# Minibinder variants against a THAP4-like β-barrel

The target is a THAP4-like heme-binding beta-barrel domain-containing protein from Chrysomelidae.

Target sequence: MASKTTKIADVVKPLSWLLGTWKSINACSVFPTMKEPVKYHELLTFSSIGDPFLIYNSLTWDEKNTKYMHVEGGHLRIMEDGCSVTLLTSQNFGICSVEDGKLENNSIQVDATIISHSKFCPKKVCGIRRCFCLNKEGKLEYKMCLQTEEVPLTEHLVVCYEKLNAKNKKKKC

Starting minibinder sequence: GPVAELMSFGATKEDAEEFFKELGELVQEFADKEELTDEDLEELVREQFLLARKYAKGNPFLQEQMYDEAMQAFLPIYDSLN

Predicted complex (target, then binder):
């Protein structure tokens, strides 16, 4: 018996601009240790079931649509001050993180304060920064910076997404 | 395959098979609609998460994998938008 209306806890309402399913229109992986930038595709979802957090999930796959490369999931929380945020994540590279930061308008920046690695993680990650920003055209911009033992905190993922919505296209069955 | 993958995250075979059965029915439910509304899009995302939680039975790693499987199963519907 699912409700027809979206239920959002009051505390997470300042994050409402993130709600929805976002499909990448330009997604690029870069890093100084890579021979060249790598383009990919991503489906990113922020959703709510009425709890005092947003559910975060990311699915990425290669440009040829042949292989899923990365999955990441977690929870985005916001304090009652309306601006202090925490992103809790886990990902298939074998990393879990606690990332703390701030919401200002329709922009979030978080930095990892705890990073844990599994045994199979191929490289030590020393720092993570994520920035999400809704731009004036209503597209979501994302930048993730990565720090390793060899590389200082440096841009790694750069993505622009458009929000999926039914009003732009009608499904033909 | 996909059942074996869920079992590697701790699902029983029975739960993995039932999860995919219900997921297929859920995908078909939305695929059968003549038009999807924005409210339908919100609902289908919520239903994907709830289905994963139902079968993960408190195992958060299995829940994440099941939700990712649901997102994959819905890709054709997502691709038909925008």
């Amino acid at each position: 018996m699912a409700s027809k209306t979206t239920k959002i806890a009051d505390v997470v309402k300042p994050l409402s601009w993130l709600l929805g399913t976002w499909k990448s229109i330009n997604a690029c992986s870069v890093f100084p240790t890579m021979k060249e930038p790598v383009k990919y595709h991503e489906l990113l979802t922020f959703s709510s079931i009425g709890d005092p957090f947003l559910i975060y999930n990311s699915l990425t796959w290669d440009e040829k649509n042949t292989k899923y490369m990365h999955v990441e999931g977690g929870h985005l929380r916001i304090m009652e001050d309306g601006c202090s945020v925490t992103l809790l994540t886990s990902q298939n590279f074998g990393i879990c993180s606690v990332e703390d930061g701030k919401l200002e308008n329709n922009s979030i920046q978080v930095d990892a304060t705890i990073i844990s690695h599994s045994k199979f993680c191929p490289k030590k990650v020393c720092g993570i920064r994520r920035c999400f920003c809704l731009n004036k055209e209503g597209k979501l911009e994302y930048k993730m910076c990565l720090q390793t033992e060899e590389v200082p905190l440096t841009e790694h993922l750069v993505v622009c997404y458009e929000k999926l919505n039914a009003k732009n296209k009608k499904k033909k069955c | 395959g996909p059942v074996a993958e869920l079992m590697s995250f701790g699902a029983t075979k029975e739960d993995a098979e039932e999860f995919f059965k219900e997921l297929g029915e859920l995908v078909q439910e939305f695929a059968d609609k003549e038009e999807l509304t924005d409210e339908d899009l919100e609902e289908l995302v919520r239903e994907q998460f709830l289905l994963a939680r139902k079968y993960a039975k408190g195992n958060p790693f299995l829940q994440e994998q099941m939700y990712d499987e649901a997102m994959q199963a819905f890709l054709p519907i997502y691709d038909s938008l925008n």

All structures and binding effects here are computed estimates that await experimental testing.

## Variant 1: F49V

Predicted binding after F49V is on par with that of the parent sequence, which is kept. On binder helix 3, valine still reaches the target's I49 and I55, as phenylalanine does, and binder R53 gains contact with target I49 and a salt bridge to D51. These gains may offset the smaller hydrophobic surface.

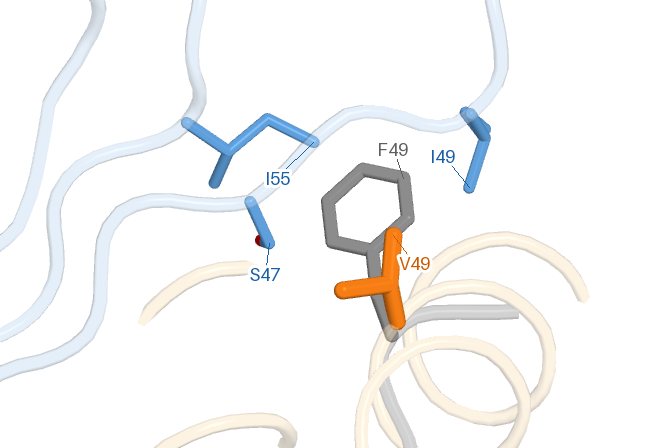
F49V, with the old side chain in gray, the new one in orange, and target S47, I49 and I55 in blue. In every panel, a dashed line is a polar contact in that particular model; the text counts only contacts that most of the models share.

## Variant 2: D68Y/L81I

The computed effect of D68Y/L81I on binding is negative, and the pair is dropped. In the parent sequence, D68 on helix 4 hydrogen-bonds to target N57 and touches V71, while the binder's L81 rests on target L164. The variant cannot be placed reliably. Tyrosine might crowd the barrel surface, but either replacement could be responsible.

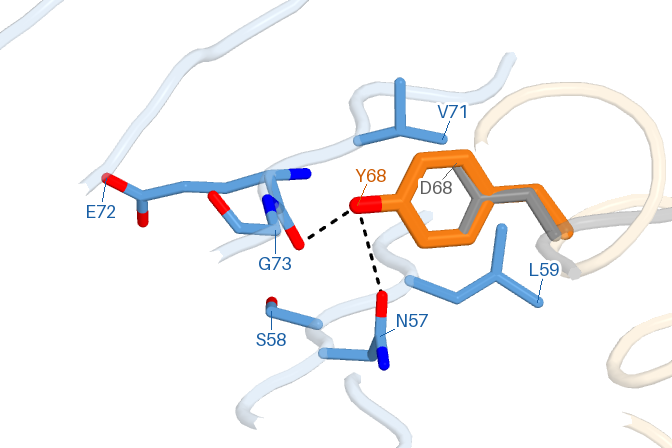
D68Y with target N57, S58, L59 and V71 to G73.

## Variant 3: E42F

With E42F in place, binding is predicted to be weaker, so the glutamate stays. This helix 3 residue hydrogen-bonds to T6 in a target loop, which a phenyl ring cannot do. That loss is a plausible cause, though the variant's position on the target is uncertain.

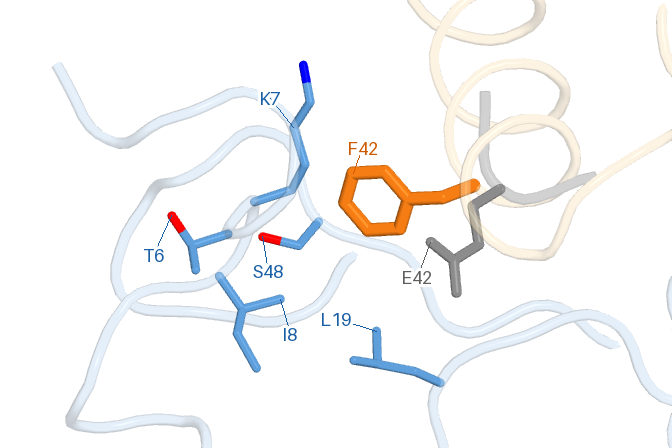
E42F with target T6, K7, I8, L19 and S48.

## Variant 4: R46W

Modelled binding after R46W is far worse than that of the parent sequence, which stands. Binder R46, on helix 3, hydrogen-bonds to the backbone of target S3 and lies against I49. No dependable complex emerges with tryptophan, whose rigid ring probably cannot substitute for a long, flexible chain with a polar tip.

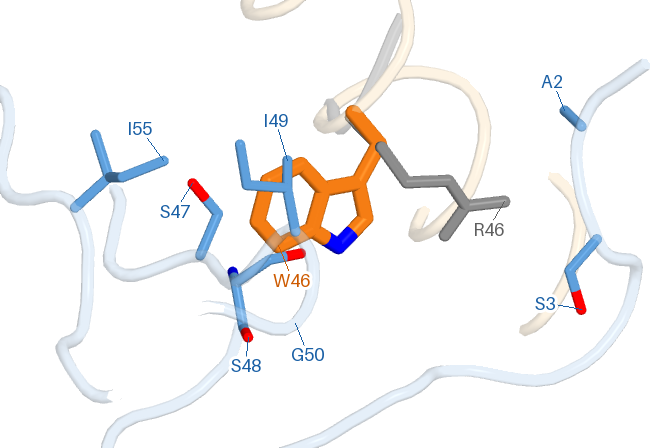
R46W laid onto the parent's pose, with target residues including S3, S48, I49 and I55.

## Variant 5: E64Q

Against the parent sequence, E64Q is computed to be neutral for binding and is not adopted. E64 on binder helix 4 sits against target G73, hydrogen-bonding to its backbone and to S90. Glutamine only grazes this patch, and binder N82 loses its hydrogen bond to the target's K163 backbone. The contacts do not explain why these losses are tolerated.

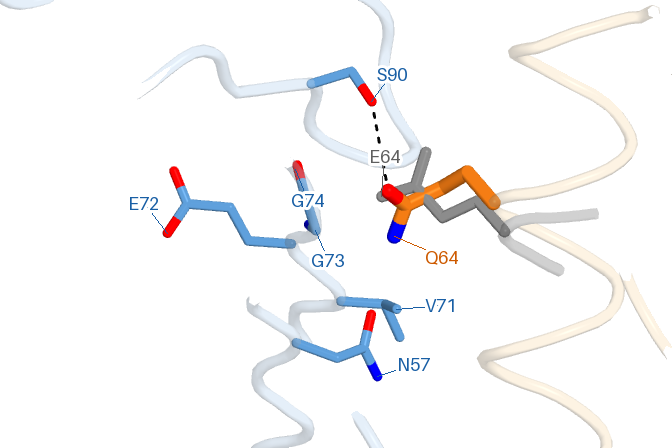
E64Q with target N57, V71 to G74 and S90.

## Variant 6: A31R

With A31R in place, expected binding is about the same, and alanine is retained. Neither side chain makes lasting contact with the target from this helix 2 position, which fits the lack of an effect.

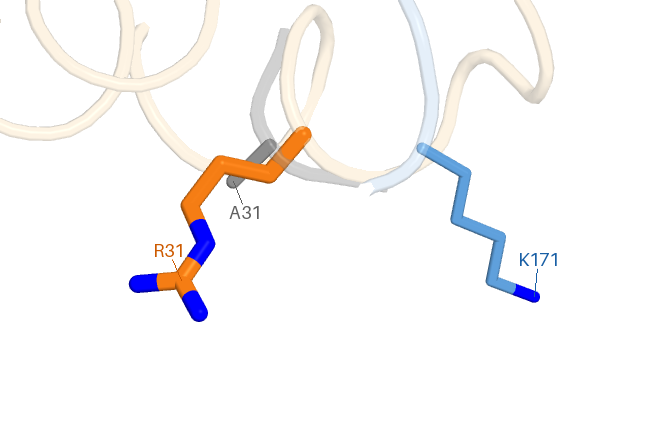
A31R with target K171.

## Variant 7: I77E

Predicted binding after I77E falls far below that of the parent sequence, so I77 stays. This helix 4 residue has no persistent target contact and the variant has no reliable placement, so contacts offer no explanation. A charge here might disturb the binder's own hydrophobic packing.

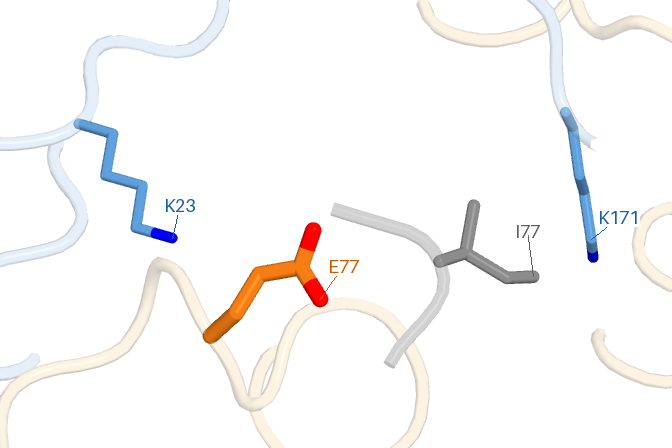
I77E superposed on the parent's pose, with target K23 and K171.

## Variant 8: R53A

The computed outcome of R53A is strongly negative for binding, and it is discarded. R53 on binder helix 3 only brushes target I49 and D51, and the alanine variant's binding mode is unresolved. Such light contact hardly accounts for the drop, although arginine may supply a useful attraction to the acidic D51.

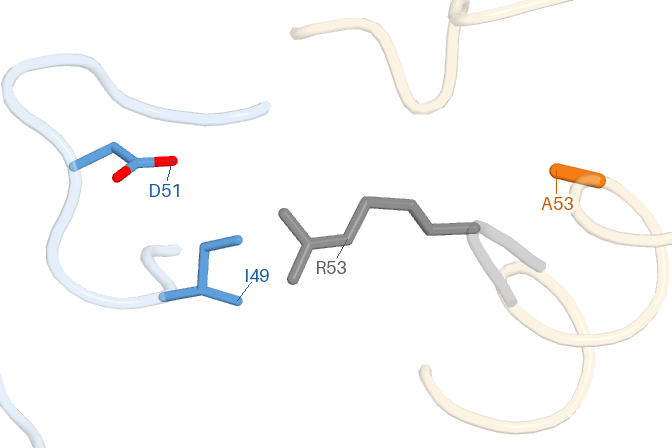
R53A laid onto the parent's pose, with target I49 and D51.

## Variant 9: D68G

With D68G in place, binding is predicted to be far stronger, and this becomes the parent sequence. Glycine gives up aspartate's hydrogen bond to target N57 and only skims L59 and V71. Its neighbors adjust: binder E64 now meets target V71 and E72, and binder M71 reaches target S58, though binder Q72 leaves target L59.

Removing the side chain may let helix 4 settle against the strands and avoid the cost of partly burying a carboxylate. A residue can make a hydrogen bond and still be a poor fit.

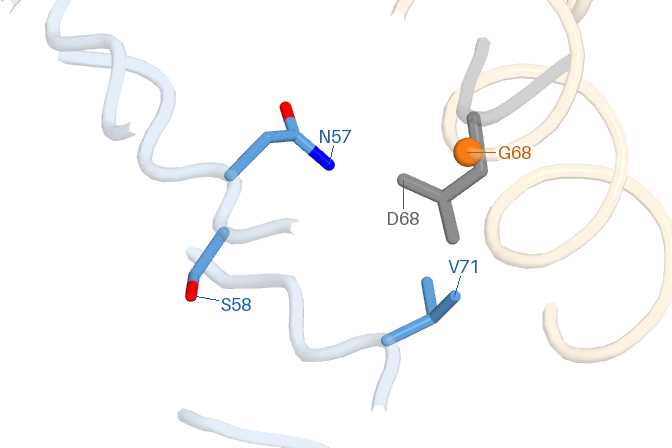
D68G with target N57, S58 and V71.

## Variant 10: L36F/N82Q

Modelled binding after L36F/N82Q is level with that of the parent sequence, which is kept. From a binder loop, F36 lies against target A166 and K169, which leucine scarcely reaches. At the binder's C-terminus, Q82 loses asparagine's hydrogen bonds to the backbone of target K163 and N165 and most of its contact with L164. Gains and losses may cancel, or both may matter little.

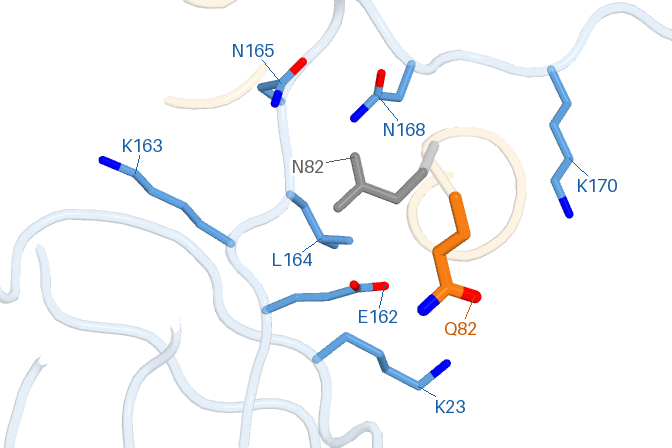
N82Q with target K23, E162 to N165, N168 and K170.

## Variant 11: L36Y

The computed effect of L36Y on binding is flat, and it is not carried forward. Like phenylalanine, tyrosine makes fuller contact with target A166 and K169 than leucine does. Covering this part of the target's C-terminal tail seems to offer little by itself.

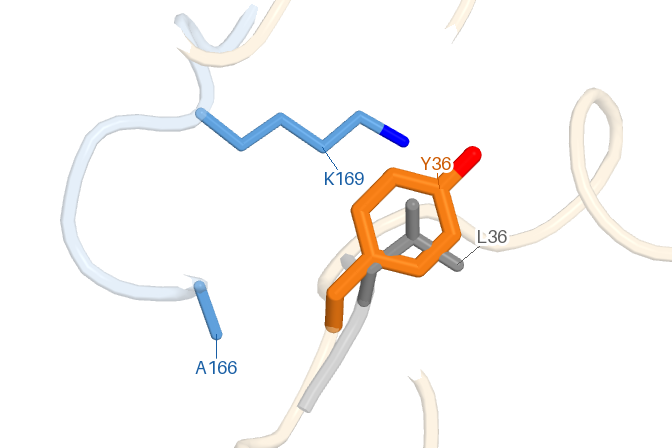
L36Y with target A166 and K169.

## Variant 12: L36F/F49Y

With L36F/F49Y in place, predicted binding is stronger, and both replacements enter the parent sequence. Binder F36 again meets target A166 and K169, while binder Y49 keeps the ring contacts with target I49 and I55. Binder L41 moves from target A166 to L164, and binder E64 lets go of target V71 and E72. The earlier neutral results with rings at position 36 point toward Y49, but this pair cannot separate the two.

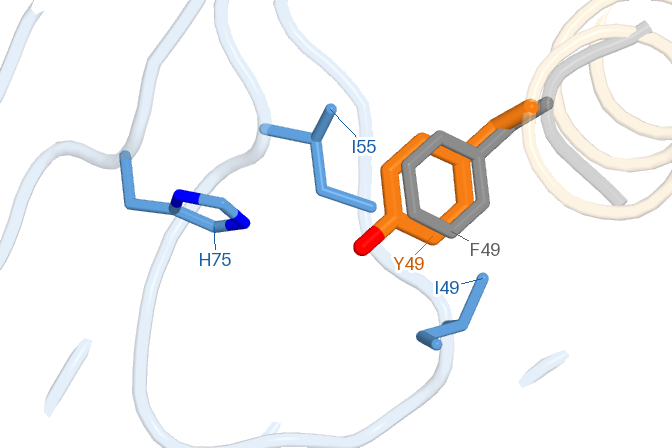
F49Y with target I49, I55 and H75.

## Variant 13: Y67Q

Binding after Y67Q is predicted to be better, making this the new parent sequence. On binder helix 4, tyrosine hydrogen-bonds to target T45 and leans on N57. Glutamine keeps only the N57 contact, while binder R46 gains one with target S48. A smaller polar side chain may fit these polar strand residues more comfortably than a ring.

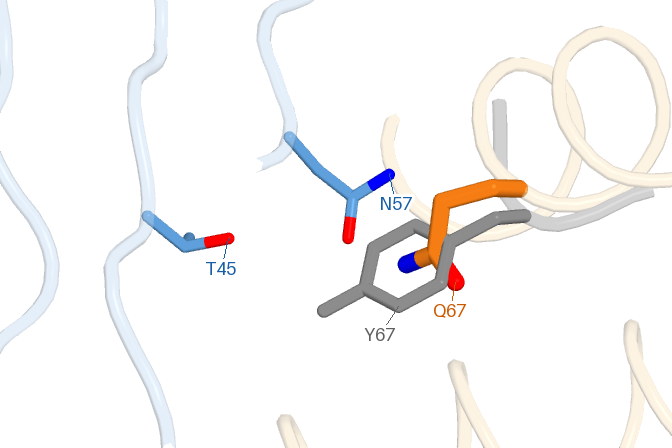
Y67Q with target T45 and N57.

## Variant 14: D38P/L81F

Relative to the parent sequence, D38P/L81F is computed to be very unfavorable for binding and is rejected. On helix 3, proline trades aspartate's hydrogen bond to the target's A166 backbone for packing along L164 to A166. Binder F81 touches target L164, as leucine does. The whole binder shifts, separating its Y49 from target I49 and its L41 from target L164. Either the lost hydrogen bond or the larger ring could drive that movement.

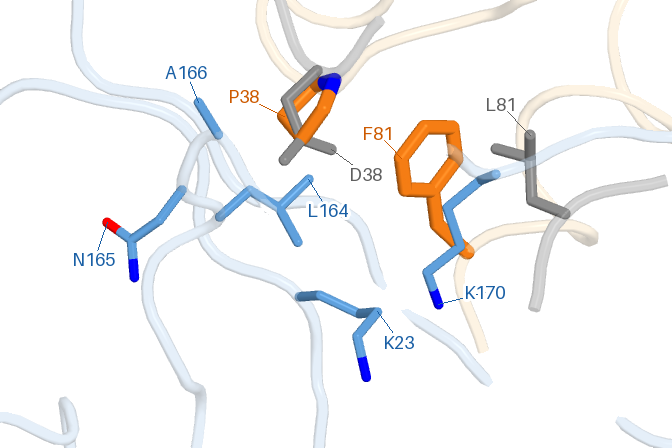
D38P/L81F, with the old binder laid onto the new pose beside target K23, L164 to A166 and K170.

## Variant 15: Y78I/S80H

With Y78I/S80H in place, expected binding is far weaker, and the parent sequence stands. Y78 on binder helix 4 spans target T21, L43 and L164, whereas isoleucine reaches only L43. Binder H80 finds target K172, where serine has no stable partner, but binder Q67 and M71 both lose target N57, and M71 also loses target L43. Removing the broad ring is the likelier cause, although the replacements are not tested apart.

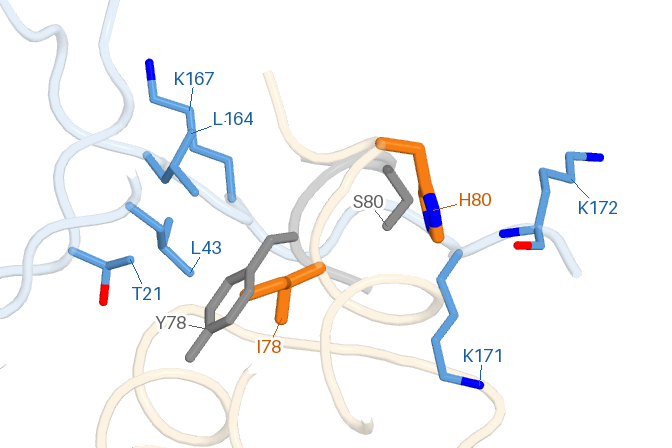
Y78I/S80H with target residues including T21, L43, L164 and K172.

## Variant 16: Q67S

Modelled binding after Q67S is comparable to that of the parent sequence, so glutamine remains. Serine retains only marginal contact with target N57, and binder Y49 slips off target I49. This suggests that the earlier gain at position 67 owes more to removing tyrosine than to glutamine's own contact.

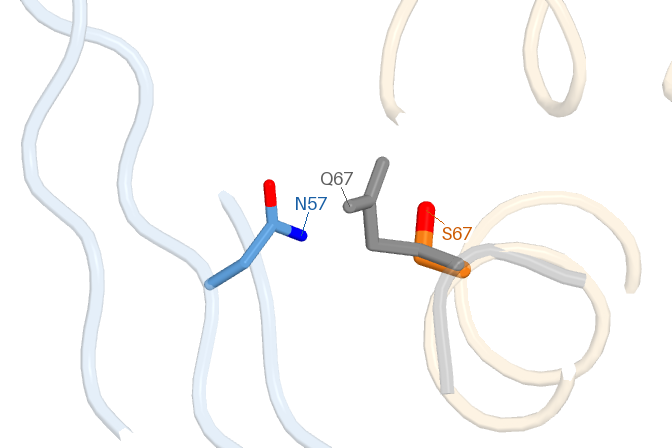
Q67S with target N57.

## Variant 17: Y49F

The computed effect of Y49F on binding is negative, and tyrosine is kept. Both rings lie against target I49 and I55, but in the current parent sequence tyrosine also hydrogen-bonds to target H75. This replacement removes only the hydroxyl, so that bond is the likely advantage. Valine also lacks it, consistent with valine and phenylalanine performing alike earlier.

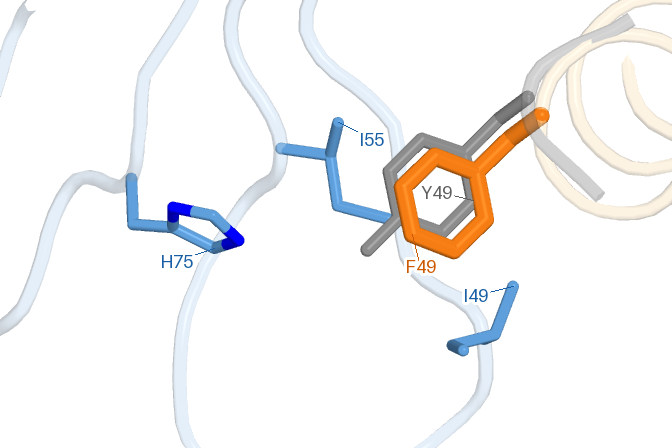
Y49F with target I49, I55 and H75.

## Variant 18: Q67T

With Q67T in place, predicted binding is about the same, and the parent sequence is unchanged. Threonine preserves the contact with target N57, while binder E64 gains target N92 and binder Y49 loses target I49. Position 67 appears to accept several modestly sized polar residues.

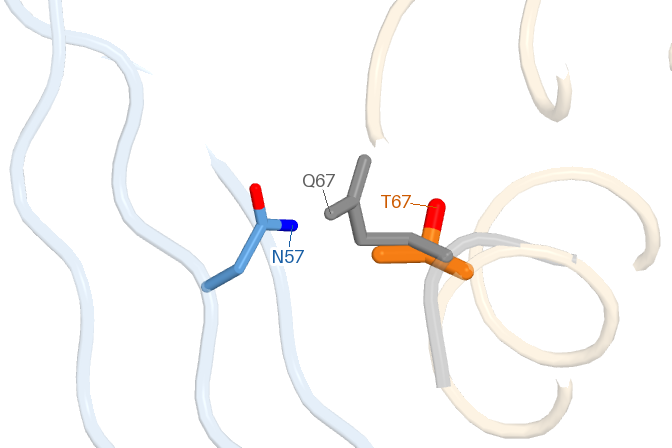
Q67T with target N57.

## The best design

The best design carries L36F/F49Y/Y67Q/D68G. Its interface is modelled with confidence, and it is predicted to bind far better than the start.

Final sequence: GPVAELMSFGATKEDAEEFFKELGELVQEFADKEEFTDEDLEELVREQYLLARKYAKGNPFLQEQMQGEAMQAFLPIYDSLN

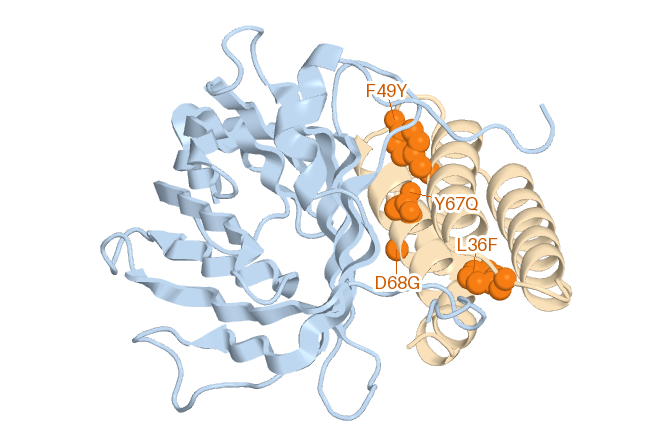
The final complex, with the target in pale blue, the binder in pale orange and side chains that differ from the start as orange spheres.

## What this target wants from a binder

The predictions favor an interface carried mainly by helices 3 and 4. On helix 3, they favor tyrosine at 49, covering target I49 and I55 while hydrogen-bonding to H75, and arginine at 46, reaching target T6, S48 and I49. Binder E42 and R53 are worth keeping although neither is prominent in the final interface, and so, less certainly, is D38, which hydrogen-bonds to the target's A166 backbone.

On helix 4, the models prefer little bulk near target N57: glycine at 68, and glutamine, serine or threonine at 67. Farther along, larger side chains cover hydrophobic surface, with binder M71 on target L43 and L59, binder L75 on target W61, and binder Y78 across target T21, L43 and L164. Positions 71 and 75 are never varied, so their roles rest on the modelled contacts alone. Positions 31, 36 and 64 tolerate the replacements tried.

The predictions argue against aromatic rings in place of the hydrogen-bonding residues at binder positions 42 and 46, tyrosine at 67, alanine at 53 and glutamate at 77. They also disfavor D68Y/L81I, D38P/L81F and Y78I/S80H, each judged only as a pair.